Tuning a minibinder against a DUF4926 protein

A leucine near the start of the target's chain sits where two binder helices meet, with side chains from both gathered around it. The target is a DUF4926 domain-containing protein from Cyanobacteriota, possibly one domain of it, and its partner is a 73-residue minibinder. All structures and effects on binding here are computed, not measured.

Target sequence: MTKHLKLLDSVAILKPVLNTRLTLVEPEYESVSSLPVGLVGTIVEVYDTGKECQYLVEFADSQGIEYAMAILKADEILVLQYELAVA

Starting binder: QSFEERLEEAADRSPKVRKLVLAKRIVETFERFLRENPEDVRQMSPEKRRQAERIYRRARRYYEELYRILAAQ

The predicted pose of the binder on its target:
């Protein structure tokens, strides 16, 4: 199902992502306590170590303004279909 | 201790520095992607291209901010 996670894929988170795992784009966003299940972000970096892949995912608000980033594992995210045709 | 090792240690202690270091990584990754995958870039949907350009442009600003801060020291 989510076997081909790659740069620029849109992904939904499968579990809440706690503030402690977030890197906030602006310090004033510190009031964000967690990101909810189903929130969509974009893969902006892939860390393939051969054992366990990790992904830097960036989250933007409804106006496209970025506010948080997190490093997530493949089992924490679900790729959304119809992003990028074939890798 | 190299400069990059010091930067990563500072990023572990400072969310502001961590943001800038992550932005630096994004810039490097996107520039490599553009250089090495021109066909993928050409096939990118308008929506995905616009999103990628927005991400890159913002990351580039933060990366330049990092260099300005470091150069002022």
């Amino acid at each position: 199902m989510t076997k081909h996670l790659k740069l620029l894929d849109s992904v939904a988170i499968l579990k809440p992502v706690l503030n402690t795992r977030l890197t906030l784009v602006e310090p004033e966003y510190e009031s964000v306590s967690s990101l909810p299940v189903g929130l969509v972000g974009t893969i902006v970096e892939v860390y393939d170590t051969g054992k366990e892949c990790q992904y830097l995912v960036e989250f933007a608000d409804s106006q496209g303004i970025e506010y948080a980033m997190a490093i997530l594992k493949a089992d924490e995210i679900l790729v959304l279909q119809y992003e990028l045709a074939v890798a | 201790q190299s400069f990059e090792e010091r930067l990563e240690e500072a990023a572990d202690r400072s969310p502001k520095v961590r943001k800038l270091v992550l932005a630096k990584r994004i810039v490097e990754t996107f520039e490599r992607f553009l250089r090495e995958n021109p066909e993928d870039v050409r096939q990118m949907s308008p929506e995905k291209r616009r999103q990628a350009e927005r991400i890159y442009r913002r990351a580039r600003r933060y990366y330049e901010e990092l260099y300005r801060i470091l150069a002022a020291q």

That leucine is the target's L8, part of a nonpolar surface with L7, V44 and L56. The binder's helix 2 runs from target T23 and V25 across to L7, while helix 4 passes from L8 over T42 toward the acidic E66. Each candidate is compared with the template, the best design so far, which begins as the starting binder.

1. Changing A to Y at position 23 and Q to K at position 51 is expected to enhance affinity. On helix 2, the tyrosine reaches target M69, where alanine had no stable contact. On helix 4, the lysine stays against target T42 but trades glutamine's hydrogen bond there for bonds to S10 and the L8 backbone. Either substitution could be responsible, and both enter the template.

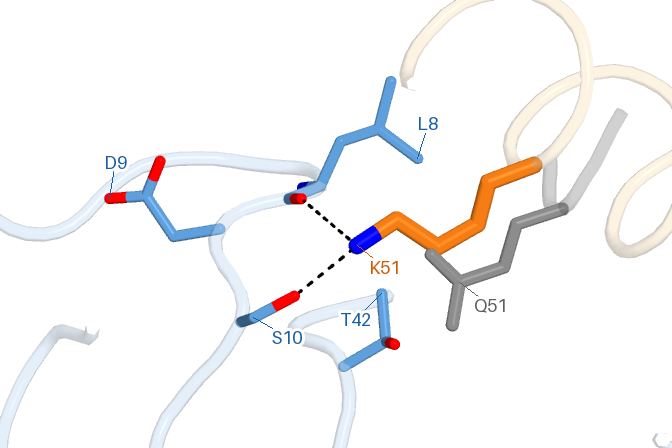
Q to K at position 51, with the old side chain gray, the new one orange, and target L8, D9, S10 and T42 blue. Each close-up shows one of several predicted models, with close polar atoms joined by dashes; only those that persist from model to model count as bonds in the text.

2. L to S at position 22 is expected to reduce affinity. This helix 2 leucine rests against target T23, L56 and M69, whereas serine only grazes the latter two. A small polar group probably leaves this largely nonpolar patch poorly covered, and the template keeps leucine.

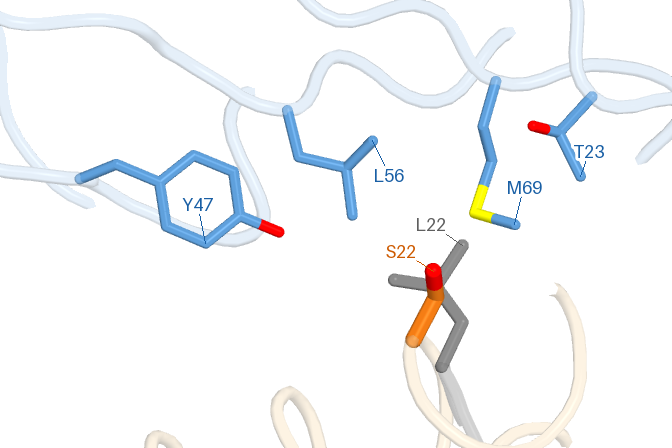
L to S at position 22, with target T23, Y47, L56 and M69.

3. With F to I at position 30, the candidate is expected to have reduced affinity. Phenylalanine reaches from helix 2 to target L7, L8 and V44. Isoleucine cannot be placed reliably, so its contacts are unknown. Its branching close to the backbone may fit poorly here. Phenylalanine stays.

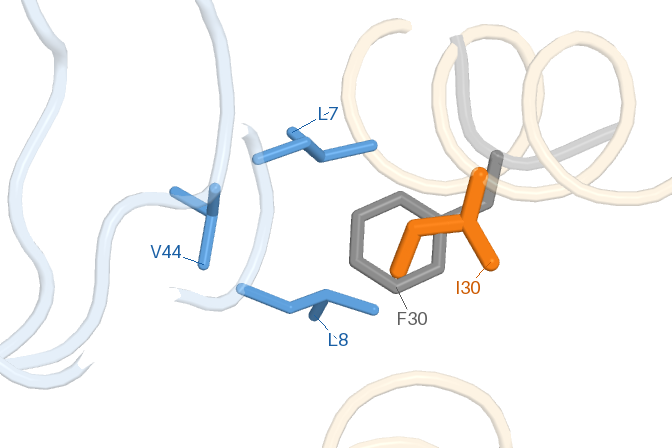
F to I at position 30, beside target L7, L8 and V44.

4. Substituting Y to R at position 62 is expected to enhance affinity. The tyrosine on helix 4 only brushes target V25 and E26. Arginine lies against V25 and E66 and forms salt bridges with E26 and E66, suggesting that a long, positive side chain suits these acidic loops. It joins the template.

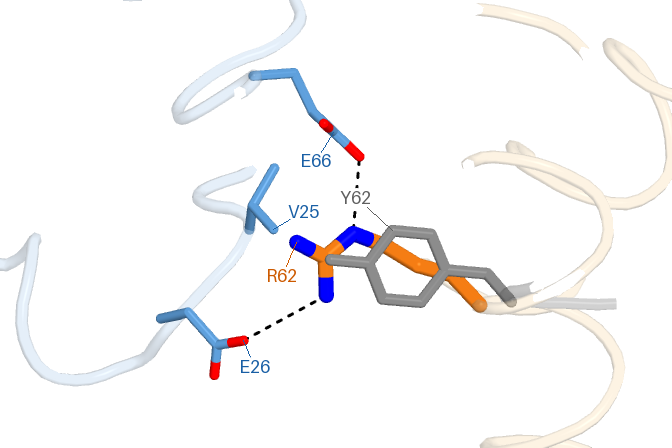
Y to R at position 62, with target V25, E26 and E66.

5. L to S at position 22, now tried on the updated template, is again expected to reduce affinity. Serine keeps contact with target M69 but gives up leucine's packing on T23 and L56. Lost coverage remains the likely cause, and leucine is retained.

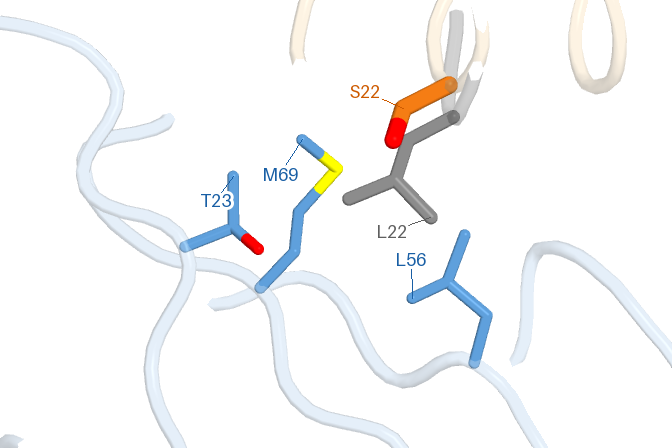
L to S at position 22, near target T23, L56 and M69.

6. K to F at position 19 is expected to reduce affinity sharply. The helix 2 lysine touches target T23 and hydrogen-bonds to the V25 backbone. Phenylalanine spreads over T23, L24, V25 and M69 but cannot make that bond, and binder R25 loses its salt bridge to target E45. The rigid ring may disturb how the helix sits despite its wider contact. The template is unchanged.

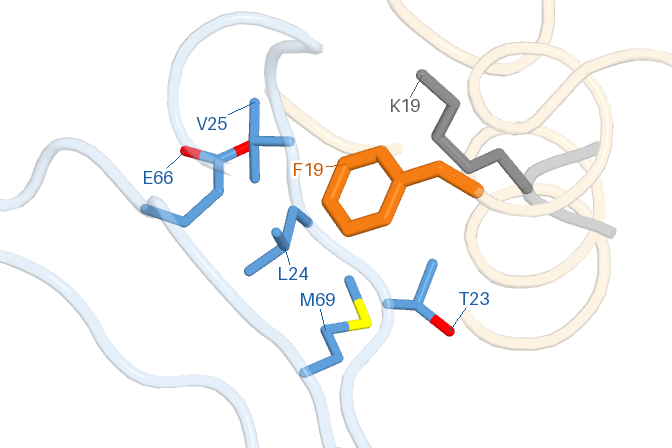
K to F at position 19, with target T23, L24, V25 and M69.

7. Going from Y to E at position 23 is expected to reduce affinity greatly. Tyrosine covers target M69 and, in this template, hydrogen-bonds to E66. Glutamate does neither and puts its negative charge beside that of E66, so repulsion probably compounds the loss. Tyrosine stays.

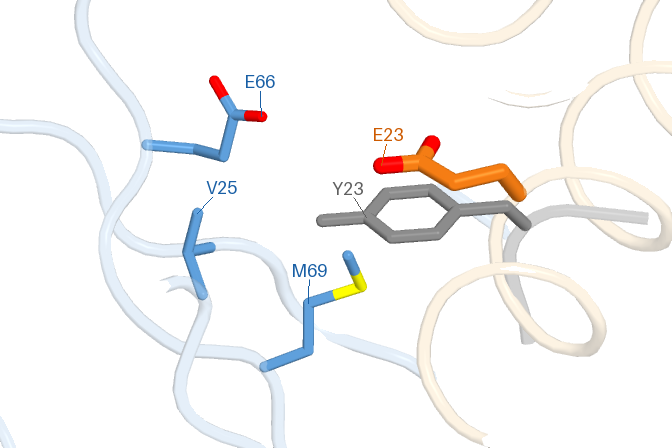
Y to E at position 23, beside target V25, E66 and M69.

8. Together, I to L at position 55 and R to M at position 62 are expected to reduce affinity substantially. In the template, isoleucine sits on target T42 and V44, while arginine pairs with E26 and E66. Neither replacement has a dependable modelled position. Methionine cannot form salt bridges, but the blame cannot be divided, and neither substitution is kept.

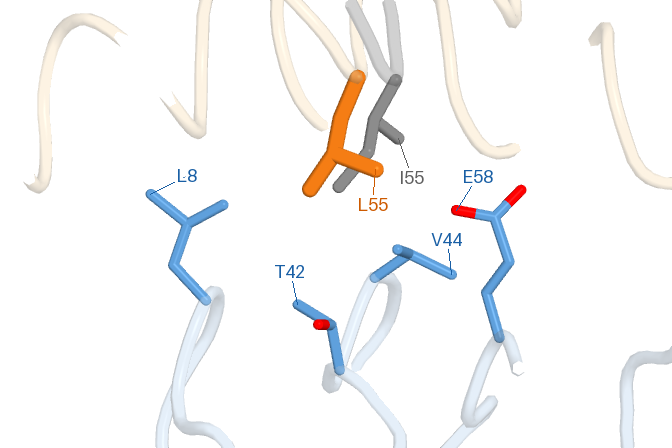
I to L at position 55, with target L8, T42, V44 and E58.

9. F to L at position 30 is expected to enhance affinity. Leucine holds on to target L7 and L8 while letting go of V44. Nearby, the backbone of binder I26 gains a hydrogen bond to target E45, as binder R25 loses its salt bridge there. Smaller than phenylalanine and branched farther out than isoleucine, leucine may let helix 2 settle better. It is carried forward.

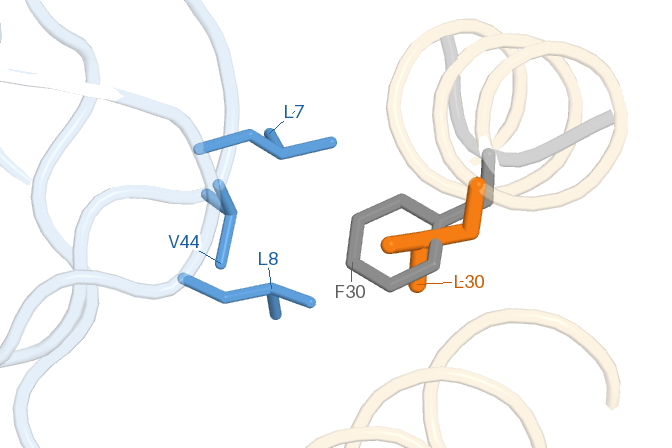
F to L at position 30, beside target L7, L8 and V44.

10. Pairing K to R at position 48 with R to E at position 62 is expected to reduce affinity steeply. On helix 4, R48 keeps lysine's contact with target L8 and adds an L7 backbone hydrogen bond and an E83 salt bridge, though it approaches the positive K6. Binder E62 loses the bridges to target E26 and E66 and finds no lasting partner. The charge reversal is a plausible cause but is not tested alone, and both substitutions are dropped.

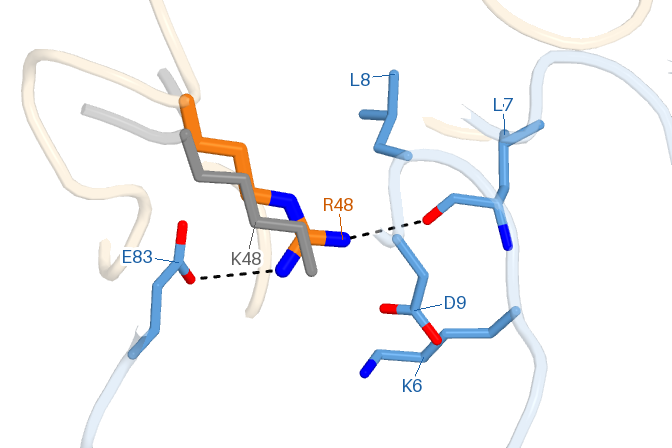
K to R at position 48, with target K6, L7, L8 and E83.

11. E to H at position 47 plus K to S at position 48 is expected to reduce affinity markedly. Histidine removes a negative charge near target E83, but serine gives up lysine's packing against L8, and both new residues merely skim Q81. Uncovering L8 may outweigh any relief from repulsion. The template takes neither.

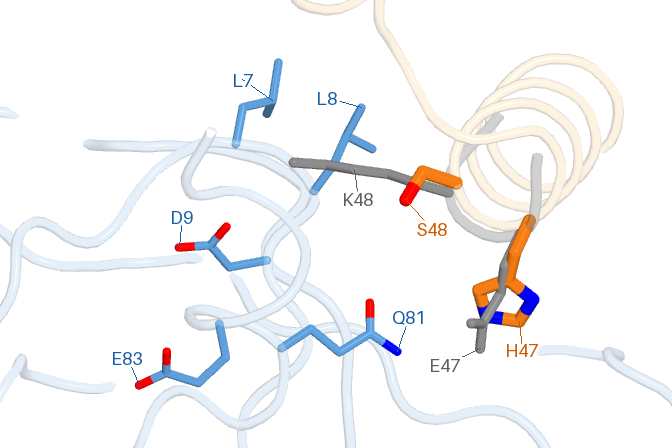
K to S at position 48 and E to H at position 47, with target L8, Q81 and E83.

12. Changing K to L at position 19 is expected to enhance affinity. Leucine gives up the hydrogen bond to the target's V25 backbone but rests on both T23 and V25, and binder I26 now reaches target M69. That bond thus appears dispensable, which points to size or shape as phenylalanine's problem here. Leucine enters the template.

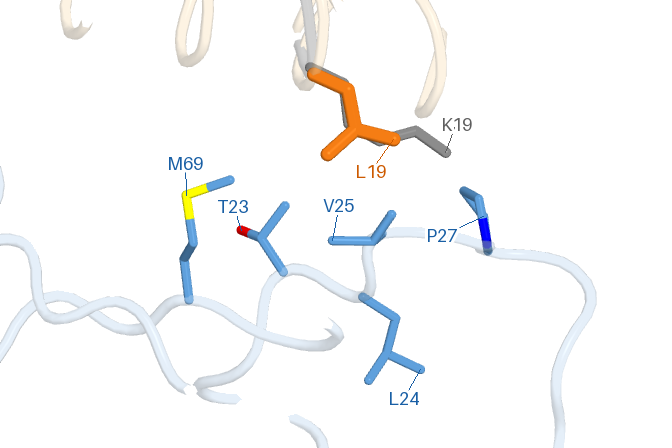
K to L at position 19, near target T23, L24, V25 and M69.

13. Combining L to W at position 19 with R to L at position 58 is expected to reduce affinity greatly. Tryptophan extends beyond target T23 and V25 to L24, A68 and M69, while binder I26 loses target L56. On helix 4, leucine lacks arginine's contact with target I65 and its salt bridge to E66. Excess bulk, lost charge pairing or both could be at work, and the template stands.

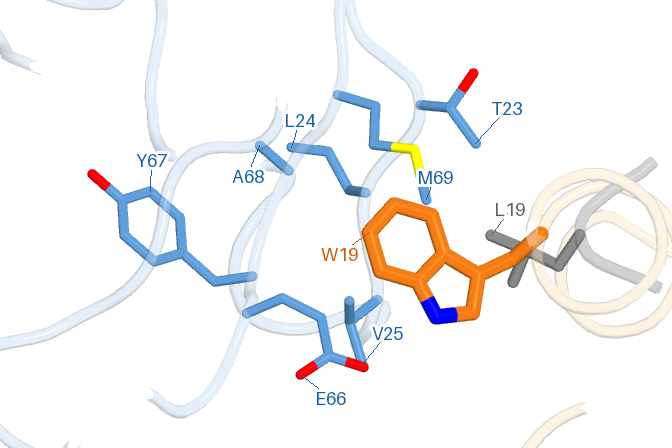
L to W at position 19, with target T23, L24, V25, A68 and M69.

14. T to L at position 29 and K to D at position 48 are jointly expected to reduce affinity sharply. The helix 2 leucine still touches target L7 and E45 but lacks the hydroxyl with which threonine bonds to E45. The short aspartate hardly reaches target L8, which binder L30 also loses. Either substitution may be costly, and neither is adopted.

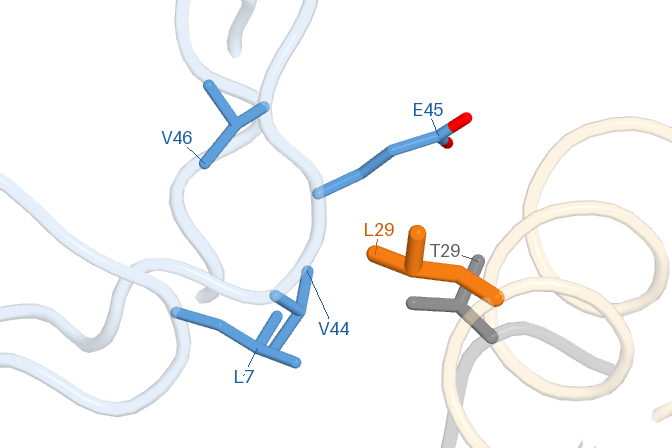
T to L at position 29, beside target L7, V44, E45 and V46.

15. On its own, K to Y at position 48 is expected to reduce affinity. Tyrosine lies against target Q81 and E83 instead of L8. Lysine's contact with L8 therefore seems worth having even with the like charge of target K6 nearby, and lysine remains.

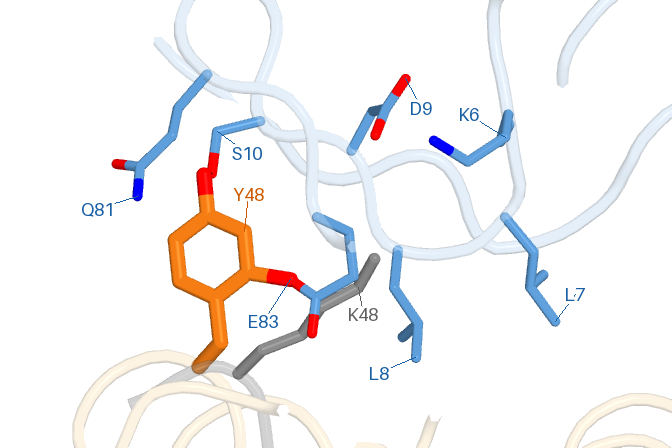
K to Y at position 48, with target K6, L8, Q81 and E83.

16. R to K at position 25 is expected to leave affinity about the same. By now this helix 2 arginine only grazes target E45 and Y47, and lysine is similarly loose beside E45. The charge is preserved and little contact is at stake. The template keeps arginine.

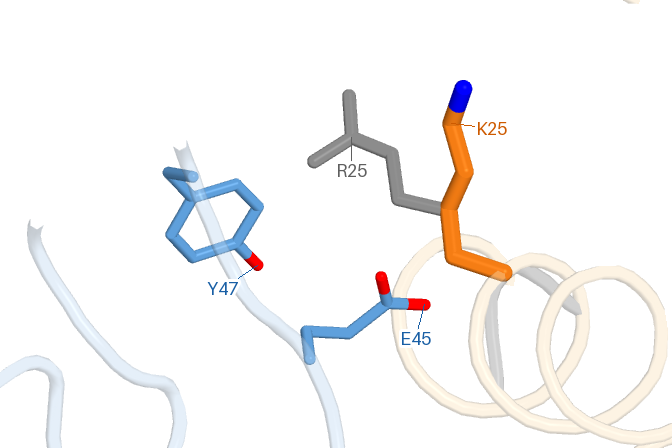
R to K at position 25, near target E45 and Y47.

17. Switching R to M at position 54 is expected to reduce affinity. Arginine reaches from helix 4 to target G64, which methionine scarcely meets. Binder R58 also rearranges, leaving target I65 and gaining contacts with E58, G64 and E66. These mixed changes do not clearly explain the result. Arginine stays.

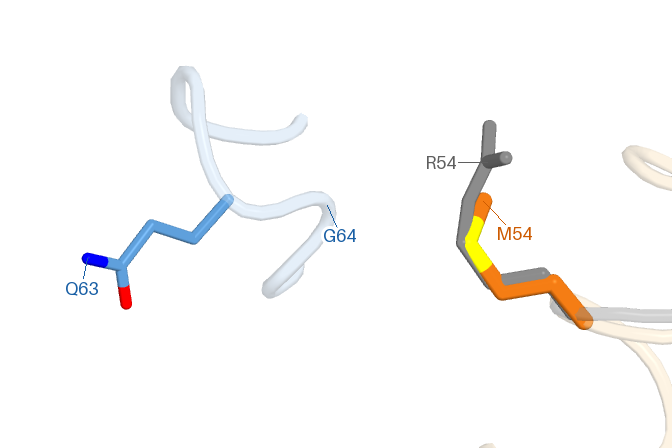
R to M at position 54, beside target Q63 and G64.

18. K to R at position 16, made alongside K to Y at position 51, is expected to reduce affinity substantially. Neither residue at binder position 16 engages the target consistently. Tyrosine touches and hydrogen-bonds to target T42 but forfeits lysine's bonds to S10 and the L8 backbone. That makes position 51 the likelier cause, though it is not isolated. Both substitutions are set aside.

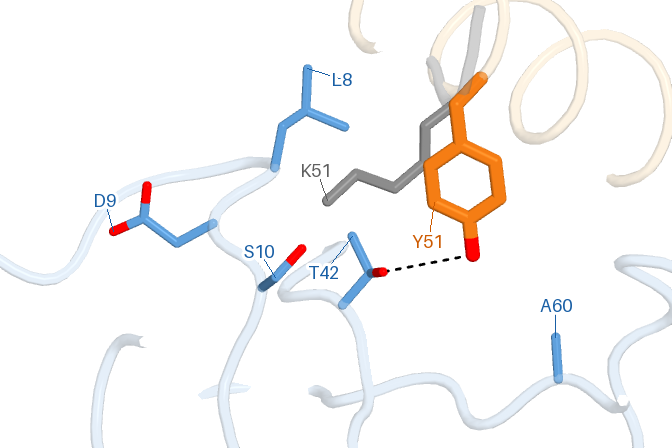
K to Y at position 51, with target L8, S10 and T42.

19. After E to D at position 47, affinity is expected to be essentially unchanged. Neither acid makes a persistent target contact in this comparison, so shortening this helix 4 side chain probably matters little. The template retains glutamate.

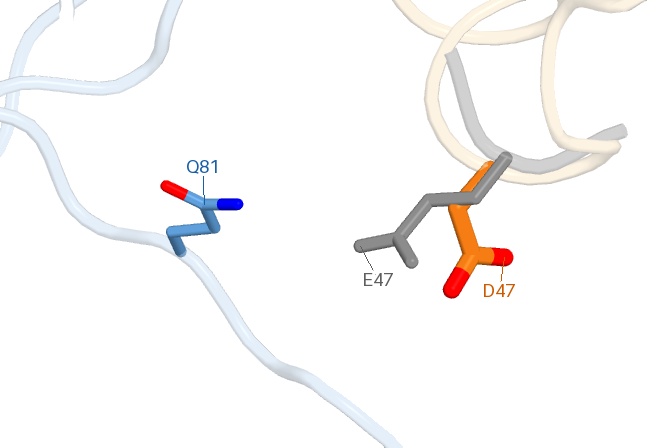
E to D at position 47, with target Q81.

The best design overall is candidate 12, predicted to be far better than the starting binder. It carries K to L at position 19, A to Y at position 23, F to L at position 30, Q to K at position 51 and Y to R at position 62, and its interface is modelled with confidence.

Final binder: QSFEERLEEAADRSPKVRLLVLYKRIVETLERFLRENPEDVRQMSPEKRRKAERIYRRARRRYEELYRILAAQ

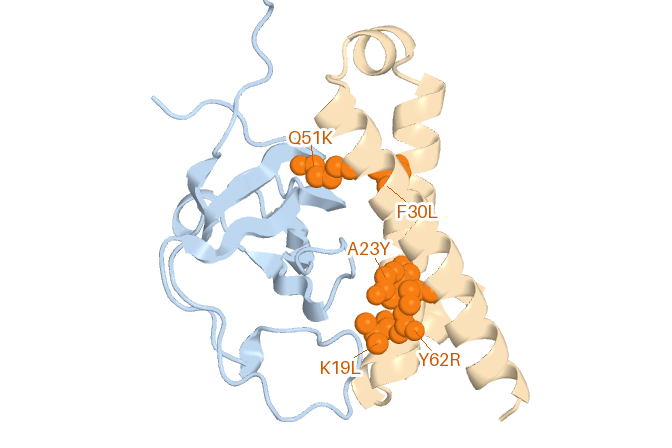
The whole final complex, with the target pale blue, the binder pale orange and side chains that differ from the start as orange spheres.

On helix 2, the predictions favor medium-sized nonpolar side chains: leucine at position 19 for target T23 and V25, at position 22 for T23, and at position 30 for L8. Tyrosine at position 23 suits the boundary between nonpolar M69 and acidic E66. Binder I26, T29, F33, A52 and I55 complete the cover over target L7, L8, T42, V44 and L56, though none is varied alone.

On helix 4, the predictions favor long, positive side chains: K48 against target L8, K51 bonding to S10 and the L8 backbone, R54 against G64, and R58 pairing with E66. The evidence for K51 and R58 comes only from paired substitutions. Arginine is also favored at position 62, although in the final model it bonds to the target's V25 backbone in place of its earlier salt bridges.

The predictions argue against an aromatic ring at position 19, serine at 22, an acid at 23, isoleucine at 30, tyrosine at 48 and methionine at 54. Overall, they favor a binder that covers the nonpolar surface without excess bulk and presents positive charge to the acidic loops.